# Substitutions at an antibody interface on a type III secretion co-chaperone

The target is a needle protein co-chaperone of the EscE/YscE/SsaE family from Pseudomonas, possibly only one domain of the protein. The binder is an antibody Fv, a heavy-chain and a light-chain variable domain, each numbered sequentially along the chain as shown.

Target sequence: MTRITHLEDILHADMQGVMRDQLLGQLTHTQQRLSEQLRLPQSPESFRALGQCLEACISAKGTIGVLWQRYHFSAAAEVRFQRGL

Starting binder: VH: EVKLVESGGGLVKPGGSLKLSCAASGFTFSDHQMSWVRQSPEKRLEWVAEVSLDGSRTYYPDTVTGRFTISRDNAKNILYLEMSSLRSEDTAMYYCTRVGVGRGSVGSLDYWGQGTLVTVSA VL: DILLTQSPASLSASVGETVTITCRASENIGDILAWYQQKQGKSPQLLVYNADTLEEGVPSRFSGSGSDTQFSLKINTLQPEDFGTYYCQHASSDTITFGGGTKLEIK

Structures and binding outcomes alike are computed, not measured, and any of them may be mistaken.

## The site and the starting interface

The binder sits across two target helices and the short loop containing L40 and P41. One helical stretch presents T28, Q31, Q32, S35, E36, L38 and R39; the other presents F47, L54, E55, I58 and K61. The surface is mixed, with charged residues set among greasy ones.

In the starting model, heavy-chain D31 pairs with target K61, E50 with R39, R57 with E36 and R103 with E55, four salt bridges in all. Between them, heavy-chain L53 lies against T28, Q31 and Q32, V101 against I58, and V106 against S35 and L38. The light chain covers R39 with I32 and A91, while its N50 rests on F47. Each step below is compared with the baseline, the best design so far.

## CDR-H2 over Q31, Q32, E36 and R39

Step 1 combines heavy-chain S56R, in CDR-H2, with light-chain T95S, in CDR-L3. Neither original residue has a steady contact with the target. Predicted affinity is lower, and the baseline is kept. Neither new side chain is placed with confidence, so the contacts offer no explanation.

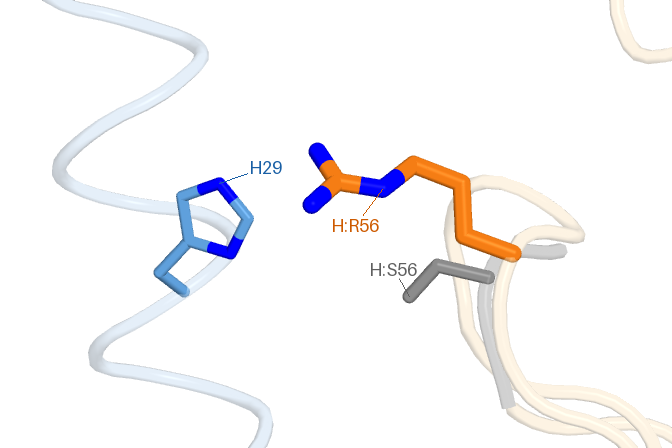
Close-up of heavy-chain S56R near target H29, with the old side chain gray, the new one orange and the target residue blue. Each close-up shows one of several predicted models, with close polar atoms joined by dashes; the text follows the consensus of the predictions, so the two can differ.

Step 2 is a single substitution, heavy-chain E50I in CDR-H2. In the baseline, E50 forms a salt bridge with target R39. The calculation disfavors the change, and E50 stays. The position of I50 is uncertain, but an uncharged isoleucine cannot replace that salt bridge, which probably accounts for the loss.

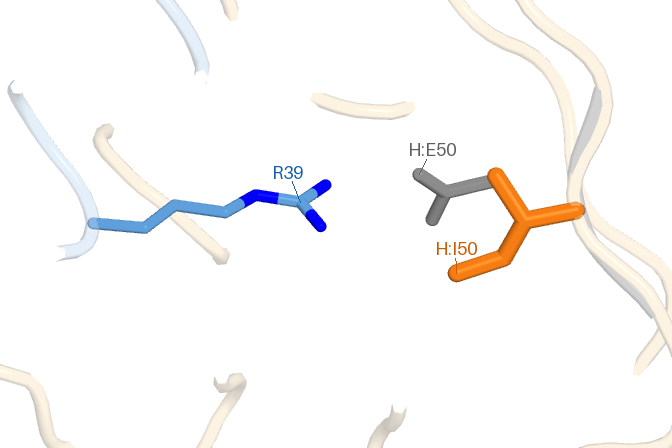
Close-up of heavy-chain E50I and target R39.

Step 3 pairs heavy-chain E50R with heavy-chain L53A. E50 holds the salt bridge to target R39, and L53 packs against T28, Q31 and Q32. The pair is predicted to bind more weakly and is dropped. The model places neither new residue reliably. Arginine would put like charge near R39, and alanine offers less surface than leucine; either could contribute, and the step does not separate them.

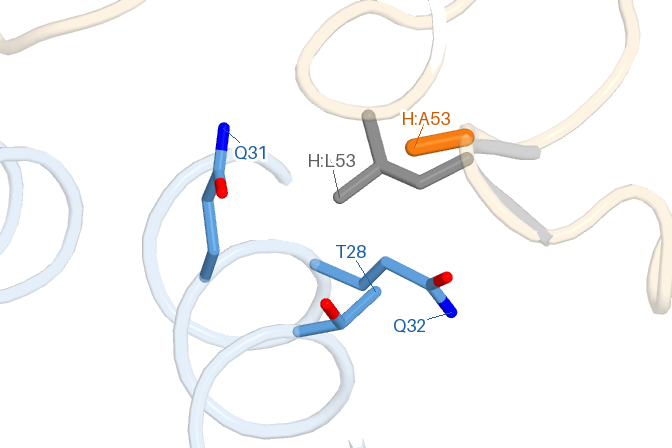
Close-up of heavy-chain L53A with target T28, Q31 and Q32.

Step 4 brings together heavy-chain S52A and L53D. S52 only grazes target Q32, whereas L53 packs on T28, Q31 and Q32. The modelled interface deteriorates, so both original residues remain. No dependable contacts can be read for the new pair. A plausible reason is that aspartate, small and charged, is a poor stand-in for leucine's greasy packing, though the share due to S52A is unknown.

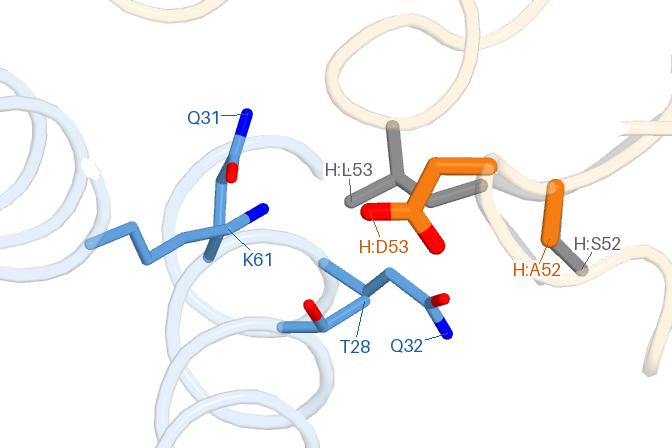
Close-up of heavy-chain S52A and L53D with target T28, Q31, Q32 and K61.

Step 5 joins heavy-chain L53F to heavy-chain G107L, the latter in CDR-H3. L53 makes the packing contacts just described, and G107 lightly brushes target R39. Together they are expected to reduce affinity, and the baseline does not change. Neither new side chain settles into a trustworthy position. Both are bulkier than the residues they replace, so crowding is possible, but which one matters cannot be told.

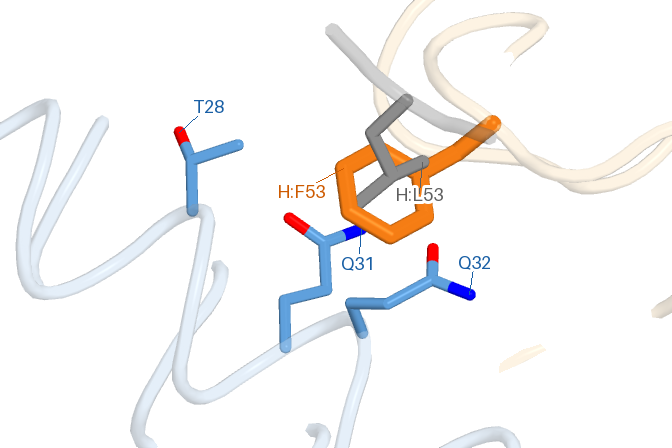
Close-up of heavy-chain L53F with target T28, Q31 and Q32.

Step 6 tests heavy-chain R57K alone. R57, in CDR-H2, forms a salt bridge with target E36. Predicted affinity is essentially unchanged, and R57 is retained. K57 makes only a marginal contact with E36 in this model, yet it keeps the positive charge, which may be why little is lost.

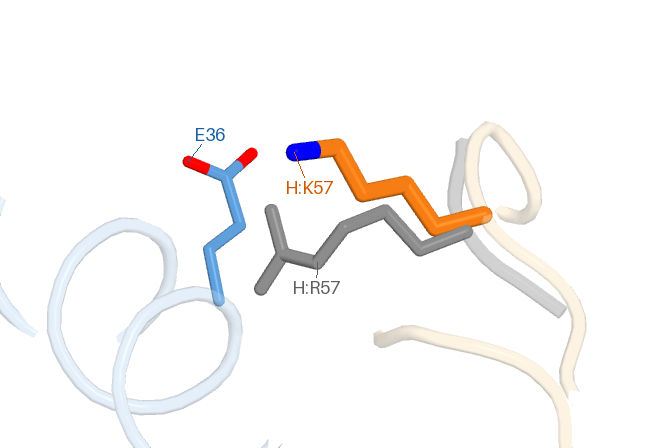
Close-up of heavy-chain R57K and target E36.

## CDR-H3, CDR-H2 and CDR-L3 from E55 to L40

Step 7 is heavy-chain G102L, in CDR-H3. G102 has only a slight contact with target L54 and E55. The modelled interface improves, and L102 enters the baseline. The leucine itself merely skims E55 and I58. Nearby, heavy-chain V101 now packs on L54 and E55, and heavy-chain D31 packs on I58 while giving up its backbone hydrogen bond to Q31. Leucine brings nonpolar bulk where glycine has no side chain, which may help this region pack.

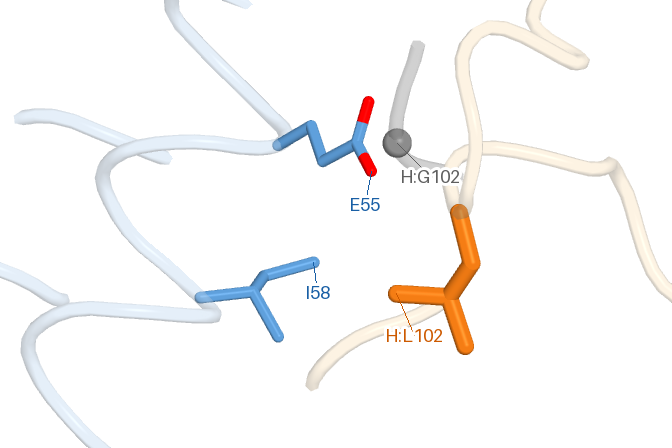
Close-up of heavy-chain G102L with target E55 and I58.

Step 8 returns to CDR-H2 with heavy-chain L53Q as the only substitution. In the current baseline, L53 packs on target Q31. Predicted affinity is much lower, and L53 stays. Q53 has no reliable placement. Glutamine is close to leucine in size but polar, so the loss of a nonpolar side chain is the likely cause.

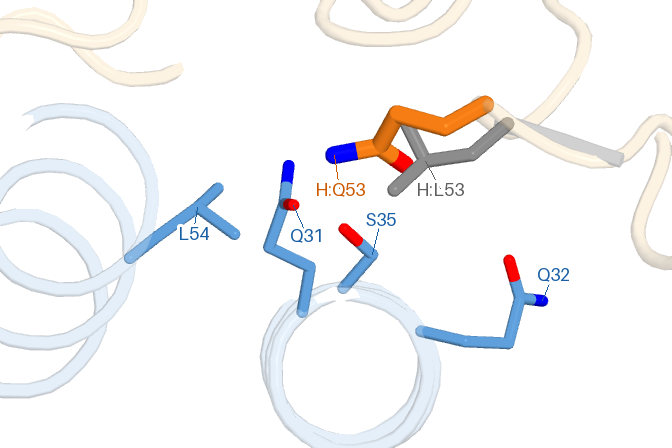
Close-up of heavy-chain L53Q with target Q31, Q32, S35 and L54.

Step 9 combines heavy-chain R57K with light-chain S92H, in CDR-L3. R57 packs on target E36 and forms a salt bridge with it; S92 just reaches R39. The calculation favors the pair, and both substitutions are carried forward. K57 still packs on E36, while H92 has no steady contact here. Elsewhere on the heavy chain, Q33 packs on S35, E50 packs on R39, and the S52 side chain hydrogen-bonds to Q32. Lysine preserves the charge opposite E36, but the gain cannot be assigned to either substitution.

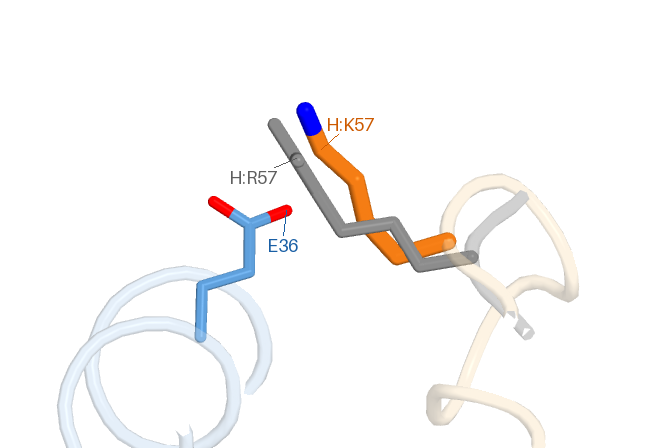
Close-up of heavy-chain R57K and target E36.

Step 10 changes two light-chain residues, D31E in CDR-L1 and S93F in CDR-L3. D31 forms a salt bridge with target R48, and S93 packs on L40 and P41. Together they are predicted to bind far more tightly, and both join the baseline. E31 has no steady target contact, whereas F93 packs on E36. The binder also shifts: heavy-chain D31 regains its backbone hydrogen bond to Q31 but leaves I58, Q33 trades packing on S35 for a hydrogen bond to Q32, and L53 packs on T28. Phenylalanine's larger surface may contribute, but the two effects are not isolated.

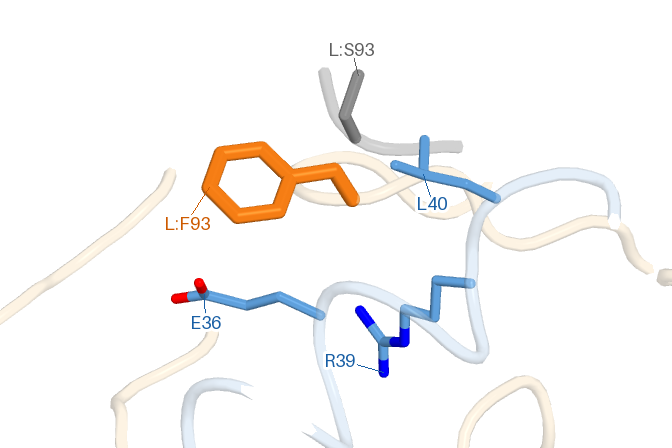
Close-up of light-chain S93F with target E36, R39 and L40.

## CDR-H3 and the light chain around R39, F47 and E55

Step 11 pairs heavy-chain R103P, in CDR-H3, with light-chain I32Q, in CDR-L1. In this baseline, R103 makes a backbone hydrogen bond to target E55, and I32 packs on R39 and L40. Predicted affinity barely moves, and neither substitution is adopted. P103 packs on F47, G51, L54 and E55, and the Q32 side chain hydrogen-bonds to the backbone of L38 and L40. In exchange, heavy-chain L102 loses its packing on E55, light-chain N50 its packing on F47, and light-chain H92 its backbone hydrogen bond to R39. These gains and losses may roughly cancel.

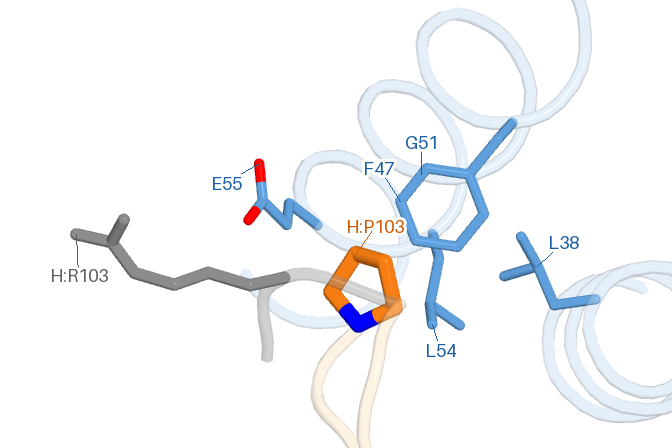
Close-up of heavy-chain R103P with target L38, F47, G51, L54 and E55.

Step 12 applies heavy-chain L102G and V106I, both in CDR-H3. L102 packs on target E55; V106 packs on S35 and L38 and makes a backbone hydrogen bond to R39. The modelled interface deteriorates badly, and the baseline keeps both residues. Neither replacement can be placed with confidence. Glycine removes the leucine side chain entirely, a likely contributor, but the part played by the slightly larger isoleucine is not resolved.

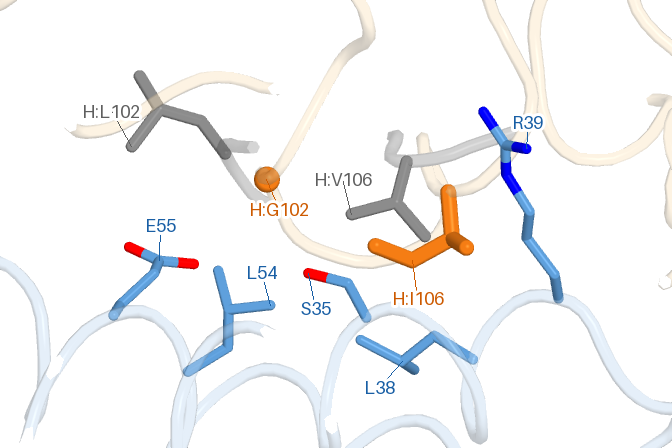
Close-up of heavy-chain L102G and V106I with target S35, L38, R39, L54 and E55.

Step 13 joins heavy-chain K57S to light-chain I32F. K57 now forms a salt bridge with target E36, and I32 packs on R39 and L40. The pair is strongly disfavored by the calculation and is not kept. S57 scarcely meets E36, F32 packs instead on P44, F47 and R48, and the whole binder shifts. Serine has no charge with which to restore the salt bridge, while phenylalanine is bulkier than isoleucine; the step leaves their shares open.

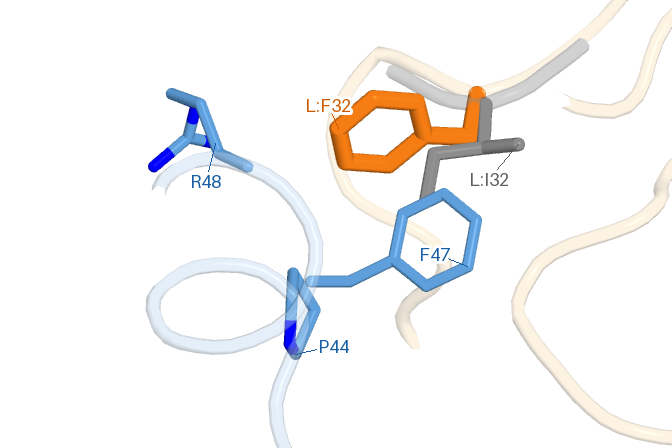
Close-up of light-chain I32F with target P44, F47 and R48.

Step 14 takes heavy-chain R103P alone, without a light-chain partner. R103 offers its backbone hydrogen bond to target E55. Affinity is predicted to be about the same, and R103 remains. P103 packs on F47, G51, L54 and E55, while heavy-chain L102 no longer packs on E55 and light-chain N50 no longer packs on F47. Proline's nonpolar contacts may offset those losses.

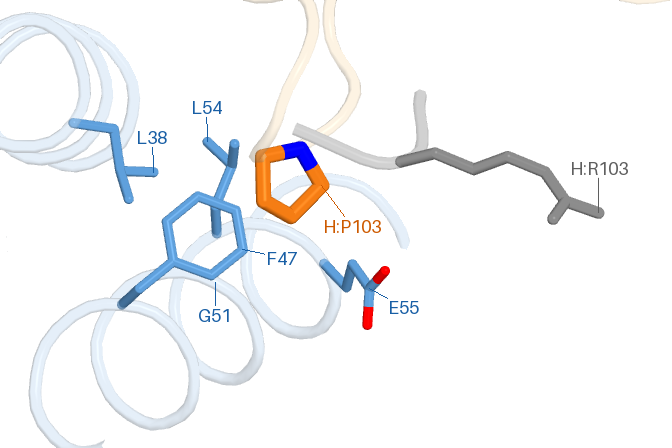
Close-up of heavy-chain R103P with target L38, F47, G51, L54 and E55.

Step 15 is light-chain N50Y, in CDR-L2. N50 packs on target F47. On its own, the substitution is expected to reduce affinity greatly, so N50 stays. Y50 packs on R48 instead, and the binder shifts, with heavy-chain Q33 losing its hydrogen bond to Q32 and heavy-chain L53 its packing on T28. Tyrosine is much larger than asparagine, and its bulk may force the displacement.

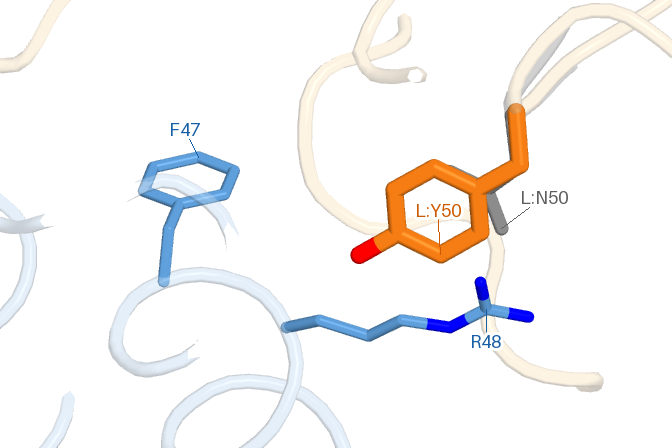
Close-up of light-chain N50Y with target F47 and R48.

Step 16 combines heavy-chain D31G, in CDR-H1, with heavy-chain R103S. D31 forms a salt bridge with target K61 and a backbone hydrogen bond to Q31; R103 makes its backbone hydrogen bond to E55. Predicted affinity falls sharply, and both original residues are retained. G31 preserves the backbone bond to Q31, and S103 packs on L38 and F47. Glycine cannot form the salt bridge to K61, a probable part of the loss, though R103S is not ruled out.

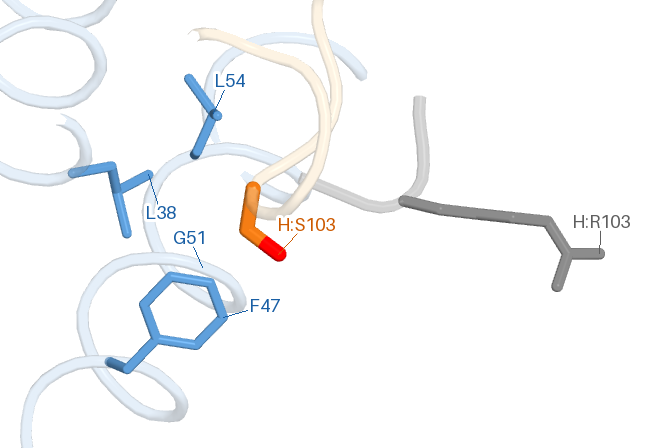
Close-up of heavy-chain R103S with target L38, F47, G51 and L54.

Step 17 sets heavy-chain V106E beside light-chain I32M. V106 packs on target S35 and L38 and makes a backbone hydrogen bond to R39, while I32 packs on R39 and L40. The pair is predicted to bind far more weakly, and the baseline stands. Neither new side chain has a dependable position. A charged glutamate suits the packing against L38 poorly, which may explain some of the drop; the effect of methionine is not isolated.

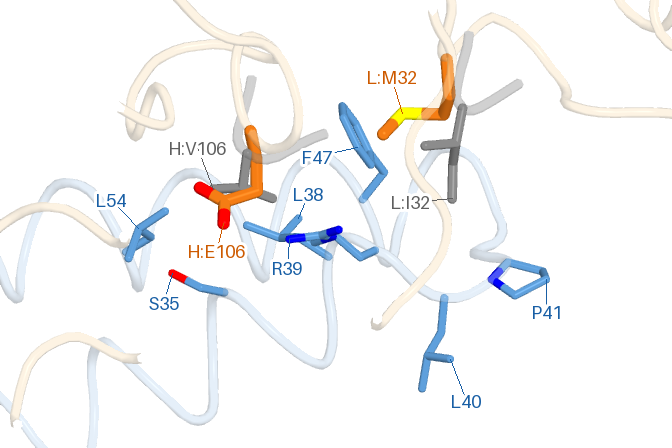
Close-up of heavy-chain V106E and light-chain I32M with target S35, L38, R39, L40, P41, F47 and L54.

Step 18 pairs heavy-chain V101G with light-chain F93N. V101 packs on target I58, and F93 packs on E36. The calculation strongly disfavors this combination, and neither substitution is taken up. G101 touches L54 and I58 only lightly. N93 gains backbone hydrogen bonding to R39 and packs on L40, so new polar contacts do not rescue the model. Lost nonpolar surface at both positions is a reasonable explanation, with no way to divide it between them.

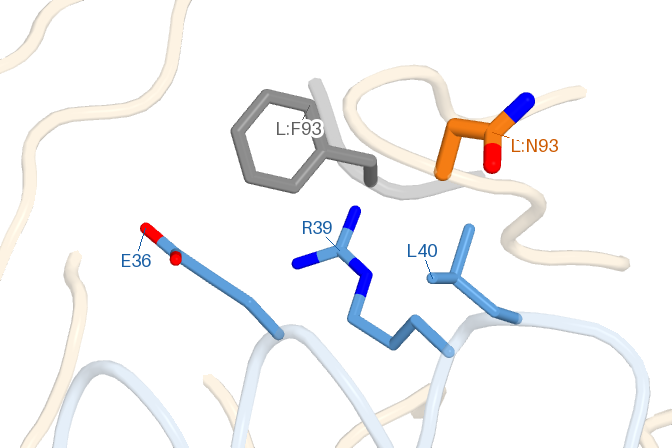
Close-up of light-chain F93N with target E36, R39 and L40.

## The final complex

The best design overall is the baseline set at step 10. It carries heavy-chain R57K and G102L with light-chain D31E, S92H and S93F, and its predicted affinity is far higher than that of the starting binder.

Final binder: VH: EVKLVESGGGLVKPGGSLKLSCAASGFTFSDHQMSWVRQSPEKRLEWVAEVSLDGSKTYYPDTVTGRFTISRDNAKNILYLEMSSLRSEDTAMYYCTRVGVLRGSVGSLDYWGQGTLVTVSA VL: DILLTQSPASLSASVGETVTITCRASENIGEILAWYQQKQGKSPQLLVYNADTLEEGVPSRFSGSGSDTQFSLKINTLQPEDFGTYYCQHAHFDTITFGGGTKLEIK

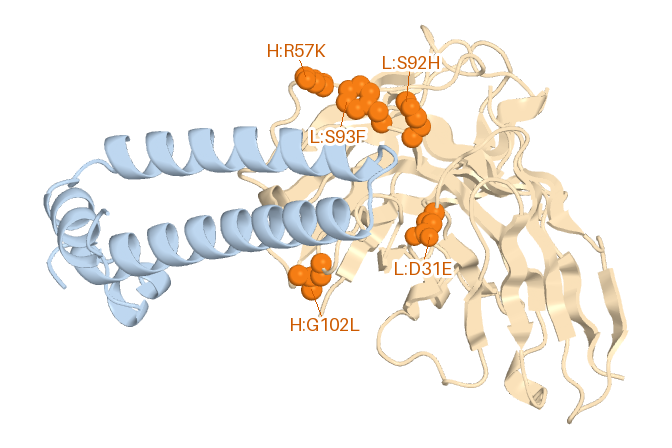
The whole final complex, with the target pale blue, the binder pale orange, and the side chains that differ from the start shown as orange spheres.

## What this target wants from a binder

The predictions favor charge matching along the heavy chain. An acidic residue at position 50 suits target R39: isoleucine alone is disfavored there, and arginine fares poorly in a pair. A basic residue at 57 suits E36, where arginine and lysine are nearly equivalent when exchanged alone; serine appears only in a failing pair. Aspartate at 31 is worth keeping for K61, although its loss was tested only alongside R103S.

Between these charges, the heavy chain needs nonpolar side chains of the right size. Leucine at 53 is the clearest case. Glutamine alone is strongly disfavored, and alanine, aspartate and phenylalanine all appear in losing pairs. Leucine at 102 is favored over glycine on its own. Valine at 101 and at 106 looks best left alone, but every alternative there was tested with a second change. Position 103 is more forgiving, since proline is predicted to do about as well as arginine.

On the light chain, a compact asparagine at 50 fits beside F47, and tyrosine is best avoided. Isoleucine at 32 serves well against R39 and L40. Glutamine is tolerated there alongside R103P, while phenylalanine and methionine occur only in poor pairs. Phenylalanine at 93, facing E36, belongs to the most favorable pair, and histidine at 92 to another favorable one, so both merit keeping without claiming sole credit.

The general lesson is to keep opposite charges facing R39, E36 and K61, fill the spaces between them with well-sized nonpolar side chains, and avoid bulk that shifts the whole binder. A new contact is no guarantee of a better predicted interface if it costs the contacts around it.